# A nanobody against a bacterial plasmid stabilization system protein

The target is a bacterial plasmid stabilization system protein: MKSIIIHEDAEAELWHAVDFYEDKVPGLGLDFEKSIRIALSSVQEAPKRWPKSKNGARRLLLDRFPFAIFYIEYTDFIWVIAFAHTSRKPFYWKKRIF

The starting nanobody, numbered sequentially rather than by an antibody scheme: QVQLQESGGGLVQPGGSLRLSCAASGDISSIKAMGWYRQSPGKQRELVATIVGGGNTLHVYSVKGRFTISRENAKNAWYLQMNSLKPEDTGVYYCHAEDTNERESWGQGTQVTVSS

All structures and binding changes described here are computed predictions, not measurements.

## The three CDR loops

The first step is Ala33Tyr in CDR1, and the variant's predicted binding underperforms the starting design, which remains the current lead. Ala33 rests against the target's Tyr74. With tyrosine there, the nanobody cannot be placed reliably, so no new contacts explain the loss.

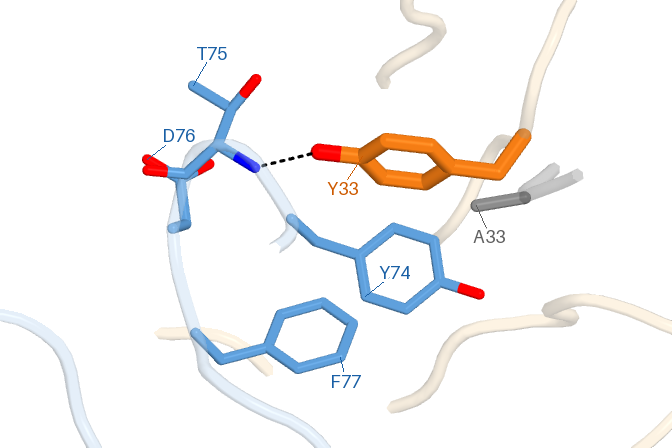
Ala33Tyr, with the old side chain gray, the new one orange, and target Tyr74, Thr75, Asp76 and Phe77 blue. Only one of the repeated predictions is pictured each time, with dashes for its possible hydrogen bonds; the text follows the consensus of the predictions, so the two can differ.

Under Glu104Arg in CDR3, modelled binding is better, and the variant becomes the current lead. Both side chains lie against the target's Thr75, but arginine adds a salt bridge to the neighboring Asp76. Replacing a negative charge with a positive one beside this acidic loop residue probably accounts for the gain.

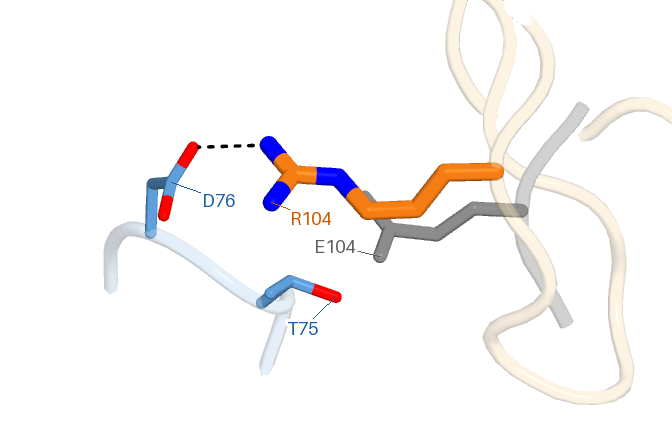
Glu104Arg with target Thr75 and Asp76.

Predicted affinity following Asn56Arg in CDR2 turns out far lower, and the mutation is dropped. Asn56 sits against the target's Trp79 and hydrogen-bonds to its His7 and the backbone of its Arg96. The variant has no dependable binding mode; arginine may be too long to reproduce these close polar contacts.

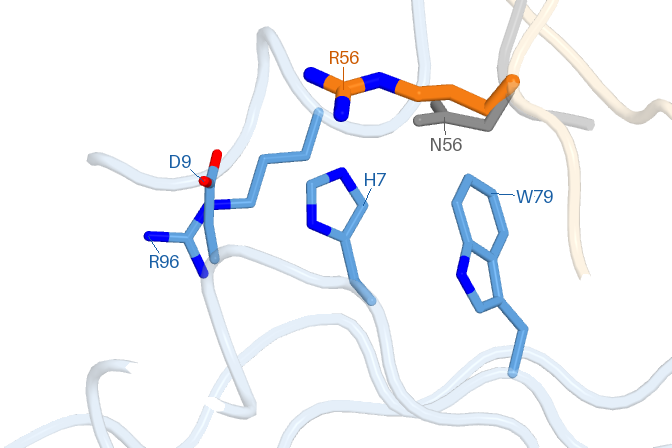
Asn56Arg with target His7, Asp9, Trp79 and Arg96.

Ala33Tyr, now alongside Arg104, gives a binder predicted to be better than the current lead, and is kept. The ring reaches both Tyr74 and Phe77 of the target, where alanine meets only Tyr74. Binder Leu58 also gains contact with target Trp79. In exchange, binder Lys32 loses its packing against Tyr74 and its hydrogen bond to the target's Glu73 backbone, and binder Glu98 loses one to the target's Thr75 backbone. Arg104 may provide the anchorage that lets this extra aromatic packing pay off.

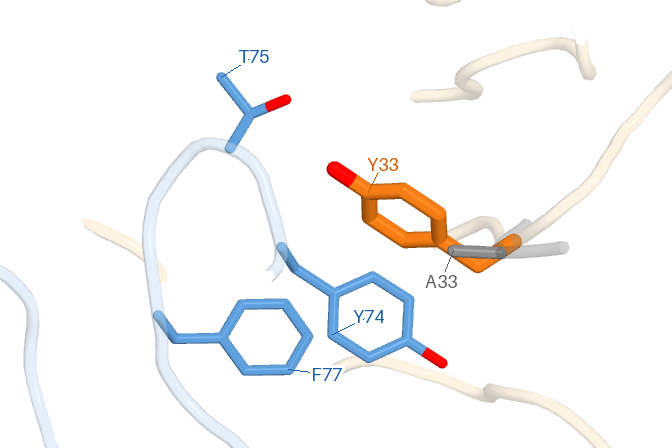
Ala33Tyr with target Tyr74, Thr75 and Phe77.

## Around the target's aromatic patch

Judged against the current lead, the variant with Thr50Met and Arg104Asn has a far looser predicted hold and is set aside. Thr50 lies against target Phe77, while Arg104 pairs with target Asp76. The new geometry is uncertain. Asparagine cannot form a salt bridge and methionine may crowd the ring, but the two effects cannot be separated.

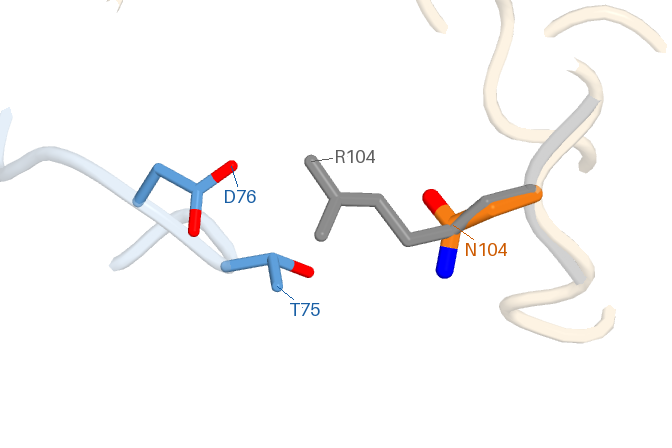
Arg104Asn, overlaid on the earlier design's pose, with target Thr75 and Asp76.

Together, Val52Ala, Gly53Pro, Asn56Leu and Leu58His sharply reduce predicted affinity, and none is kept. In the current lead, Val52 touches the target's Tyr74, Phe77 and Trp79, and Leu58 covers its Ile5, Phe77 and Trp79. No convincing complex emerges for the variant, plausibly because it trims hydrophobic packing, constrains CDR2 and removes the amide of Asn56 all at once.

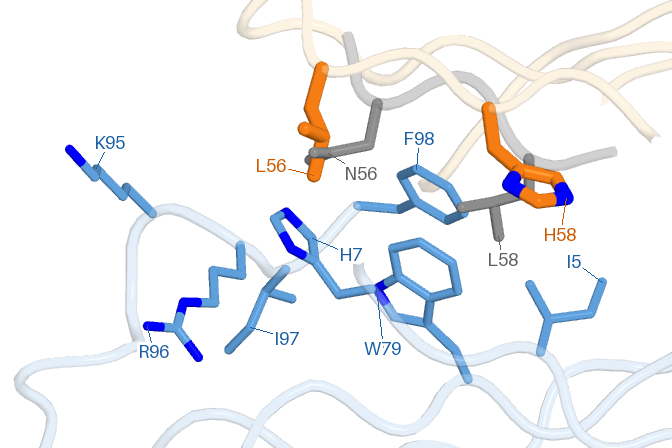
Asn56Leu and Leu58His with target residues including Ile5, His7, Trp79 and Arg96.

The variant with Tyr33Ile, Met34Lys, Gly53Arg and Asn101Asp underperforms the current lead in predicted binding and is discarded. Ile33 retains target Tyr74 but loses Phe77, while Arg53 gains a hydrogen bond to the backbone of target Asn55. Binder positions 34 and 101 make no lasting target contact before or after, although a charge at 34, which usually faces a nanobody's core, could unsettle the fold.

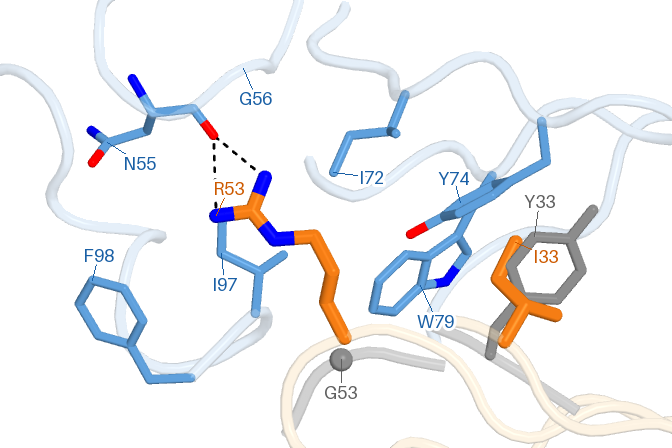
Gly53Arg and Tyr33Ile with target residues including Asn55, Tyr74 and Trp79.

## The target loop from Tyr74 to Asp76

Under Lys32Arg in CDR1, computed binding is worse, so lysine stays. Lys32 only grazes the target's Tyr74, whereas arginine settles against it. The added contact does not explain the decline.

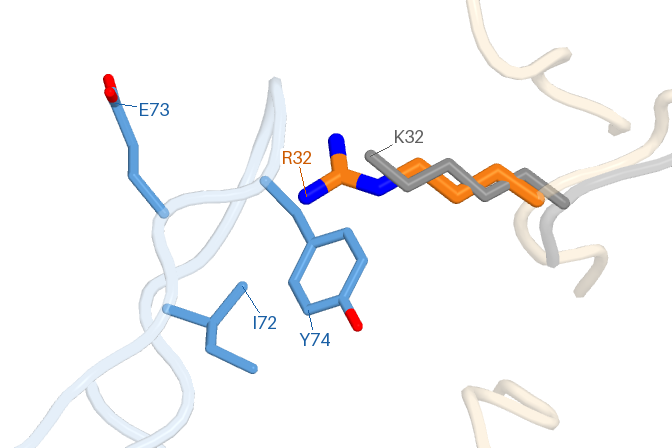
Lys32Arg with target Ile72, Glu73 and Tyr74.

Expected affinity following Arg104Gln turns out far lower, and arginine is retained. Glutamine loses the salt bridge and merely brushes the target's Thr75 and Asp76. This single mutation suggests that polarity is not enough here, and that arginine's charge and reach matter.

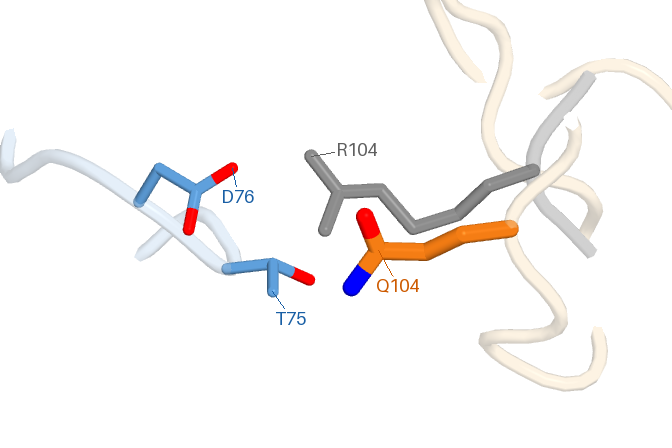
Arg104Gln with target Thr75 and Asp76.

Tyr33His, Gly54Asp, Leu58Lys and Glu98Phe give a binder predicted to be much poorer than the current lead, which stands. The mutations put polar side chains where Tyr33 and Leu58 meet the target's aromatic rings, and remove the carboxylate with which Glu98 hydrogen-bonds to target Thr75. The variant's placement is unreliable, and any of the four could contribute.

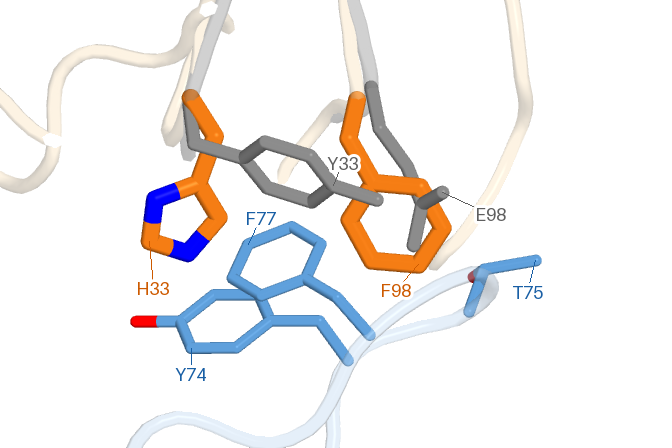
Tyr33His and Glu98Phe, overlaid on the earlier design's pose, with target Tyr74, Thr75 and Phe77.

## The base of CDR1 and the CDR2 face

Judged against the current lead, the Met34Leu variant's modelled hold is firmer, and it takes over. Neither side chain engages the target steadily. Elsewhere, binder Lys32 regains its packing against target Tyr74, while Arg104 loses its packing against target Thr75 but keeps the salt bridge. The benefit is presumably indirect, perhaps through the seating of CDR1.

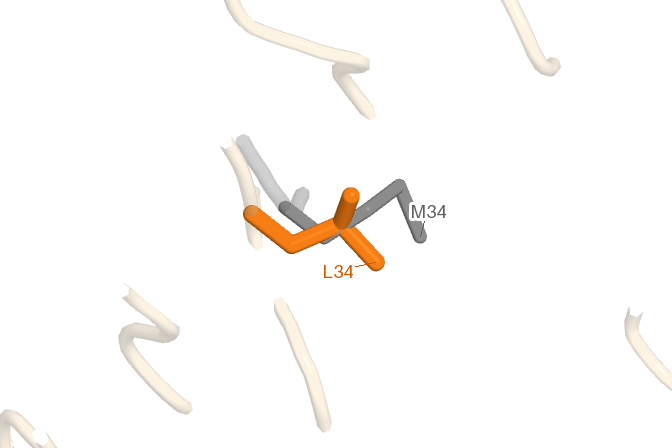
Met34Leu, with no target residue close enough to draw.

The pair Leu58Lys and Arg104Tyr greatly reduces predicted affinity and is not adopted. No trustworthy arrangement is found for the variant. Lysine brings a charge to where leucine covers the target's Ile5, Phe77 and Trp79, and tyrosine cannot form the salt bridge to its Asp76, so both changes may be costly.

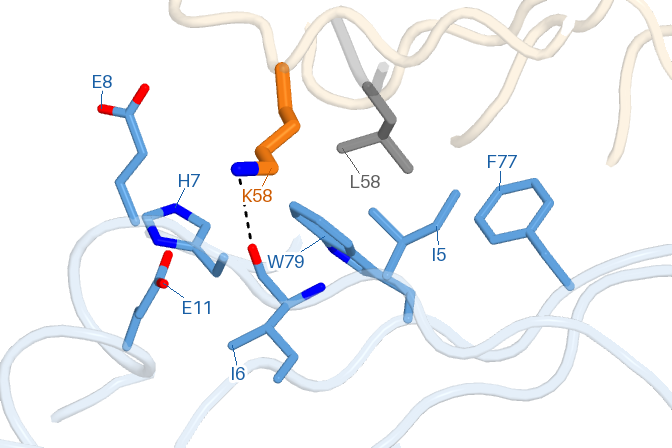
Leu58Lys with target residues including Ile5, Phe77 and Trp79.

The Gly54Ile variant's predicted binding underperforms the current lead by a wide margin, so glycine remains. Gly54 skims the target's terminal Ile97 and Phe98, and isoleucine makes fuller contact with Phe98. That does not account for the loss; the CDR2 turn may need a backbone shape that a branched residue adopts poorly.

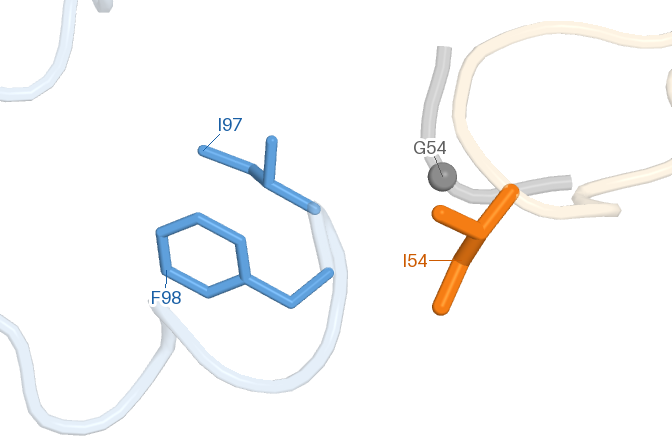
Gly54Ile with target Ile97 and Phe98.

Under Ile28Leu and Gly53Lys, computed binding is better, and both pass into the current lead. Binder position 28 has no persistent target contact in either form, and Lys53, like glycine, only brushes target Ile97. The contacts leave the gain unexplained, and neither mutation can be credited alone.

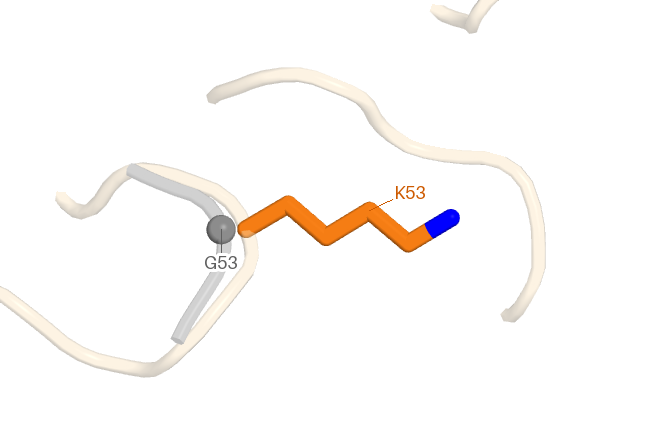
Gly53Lys, with no target residue close enough to draw.

## The center and rim of the interface

Predicted affinity following Tyr33His and Val52Pro turns out far lower, leaving the current lead in place. Tyr33 and Val52 both rest on the target's Tyr74 and Phe77, and valine also reaches its Trp79. The variant finds no well-defined fit. Histidine offers a smaller, more polar ring, and proline may distort the CDR2 backbone.

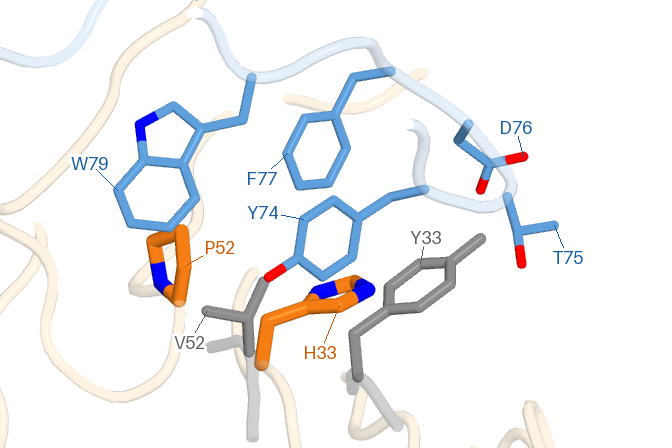
Tyr33His and Val52Pro with target residues including Tyr74, Phe77 and Trp79.

Asn56Phe with Leu58Val is expected to make a much poorer binder than the current lead, and the pair is dropped. The new contacts cannot be read with confidence. Phenylalanine lacks the amide with which Asn56 can bond to the target's Arg96 backbone, and valine may be too short to span its Ile5, Phe77 and Trp79. Hydrophobicity alone seems insufficient on this face.

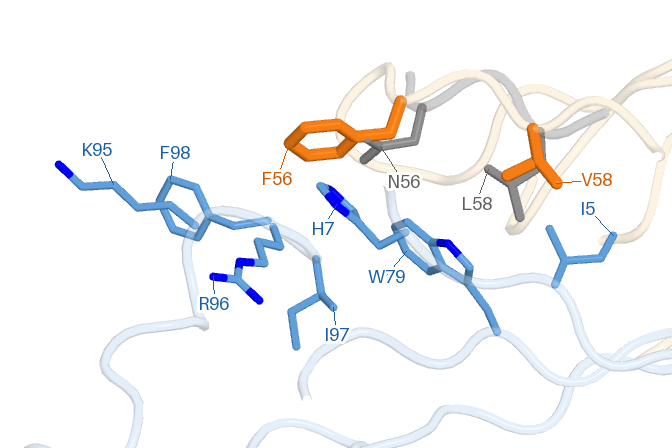
Asn56Phe and Leu58Val with target residues including Ile5, Trp79 and Arg96.

Judged against the current lead, the variant with Ser30Gly, Lys32Arg, Thr57Lys and Thr100Asp has a firmer predicted hold, and all four are kept. Arg32 preserves the contact with target Tyr74 and adds a hydrogen bond to the backbone of target Glu73. The other three positions have no steady target contact before or after. The new bond may help, but Lys32Arg alone lowers predicted binding in an earlier lead, so any benefit from it appears to depend on the surrounding sequence.

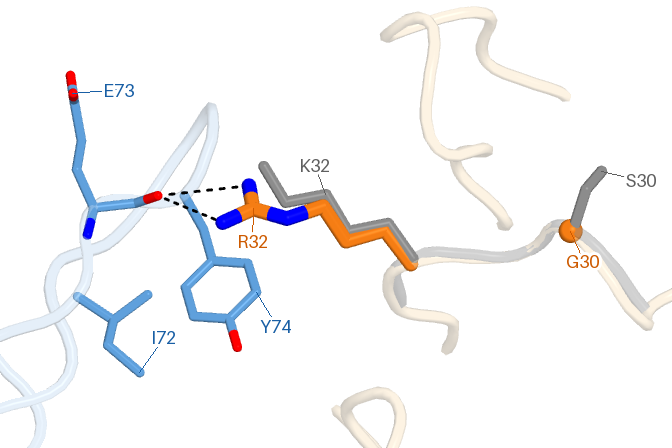
Lys32Arg and Ser30Gly with target Ile72, Glu73 and Tyr74.

## The interface as a whole

This last variant is the best overall, with a confidently modelled interface and far better predicted binding than the start. It carries Ile28Leu, Ser30Gly, Lys32Arg, Ala33Tyr, Met34Leu, Gly53Lys, Thr57Lys, Thr100Asp and Glu104Arg.

Final sequence: QVQLQESGGGLVQPGGSLRLSCAASGDLSGIRYLGWYRQSPGKQRELVATIVKGGNKLHVYSVKGRFTISRENAKNAWYLQMNSLKPEDTGVYYCHAEDDNERRSWGQGTQVTVSS

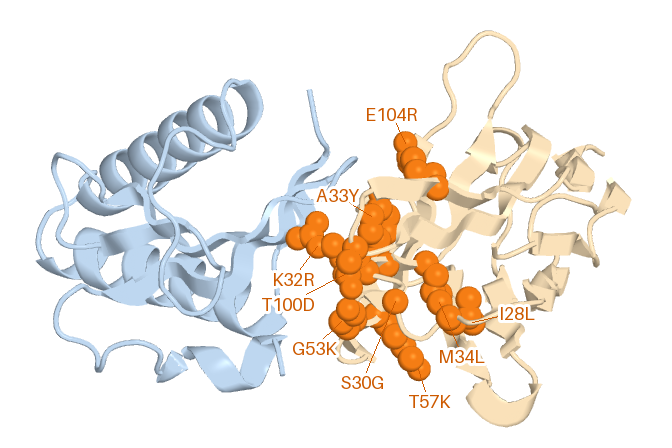
The final complex, with the target pale blue, the binder pale orange, and side chains that differ from the start as orange spheres.

The predictions favor a binder that covers the target's Tyr74, Phe77 and Trp79 with closely fitting, uncharged side chains: Tyr33, Leu47, Thr50, Val52 and Leu58. Around this patch they favor specific polar partners. The best supported is Arg104, a positive charge for target Asp76, and Tyr33 is favored only in its company. Binder Tyr37 also hydrogen-bonds to Asp76, Glu98 to target Thr75, and Asn56 and Arg32 to the target's backbone. Leucine is preferred at binder position 34, behind the contact surface.

The predictions disfavor a neutral or acidic residue at binder position 104, arginine in place of the compact Asn56, and isoleucine in place of Gly54. Replacing Val52 or Leu58 also looks risky, although that evidence comes only from combined mutations. An added contact does not by itself mean better predicted binding, and a mutation's value can reverse as the rest of the binder changes.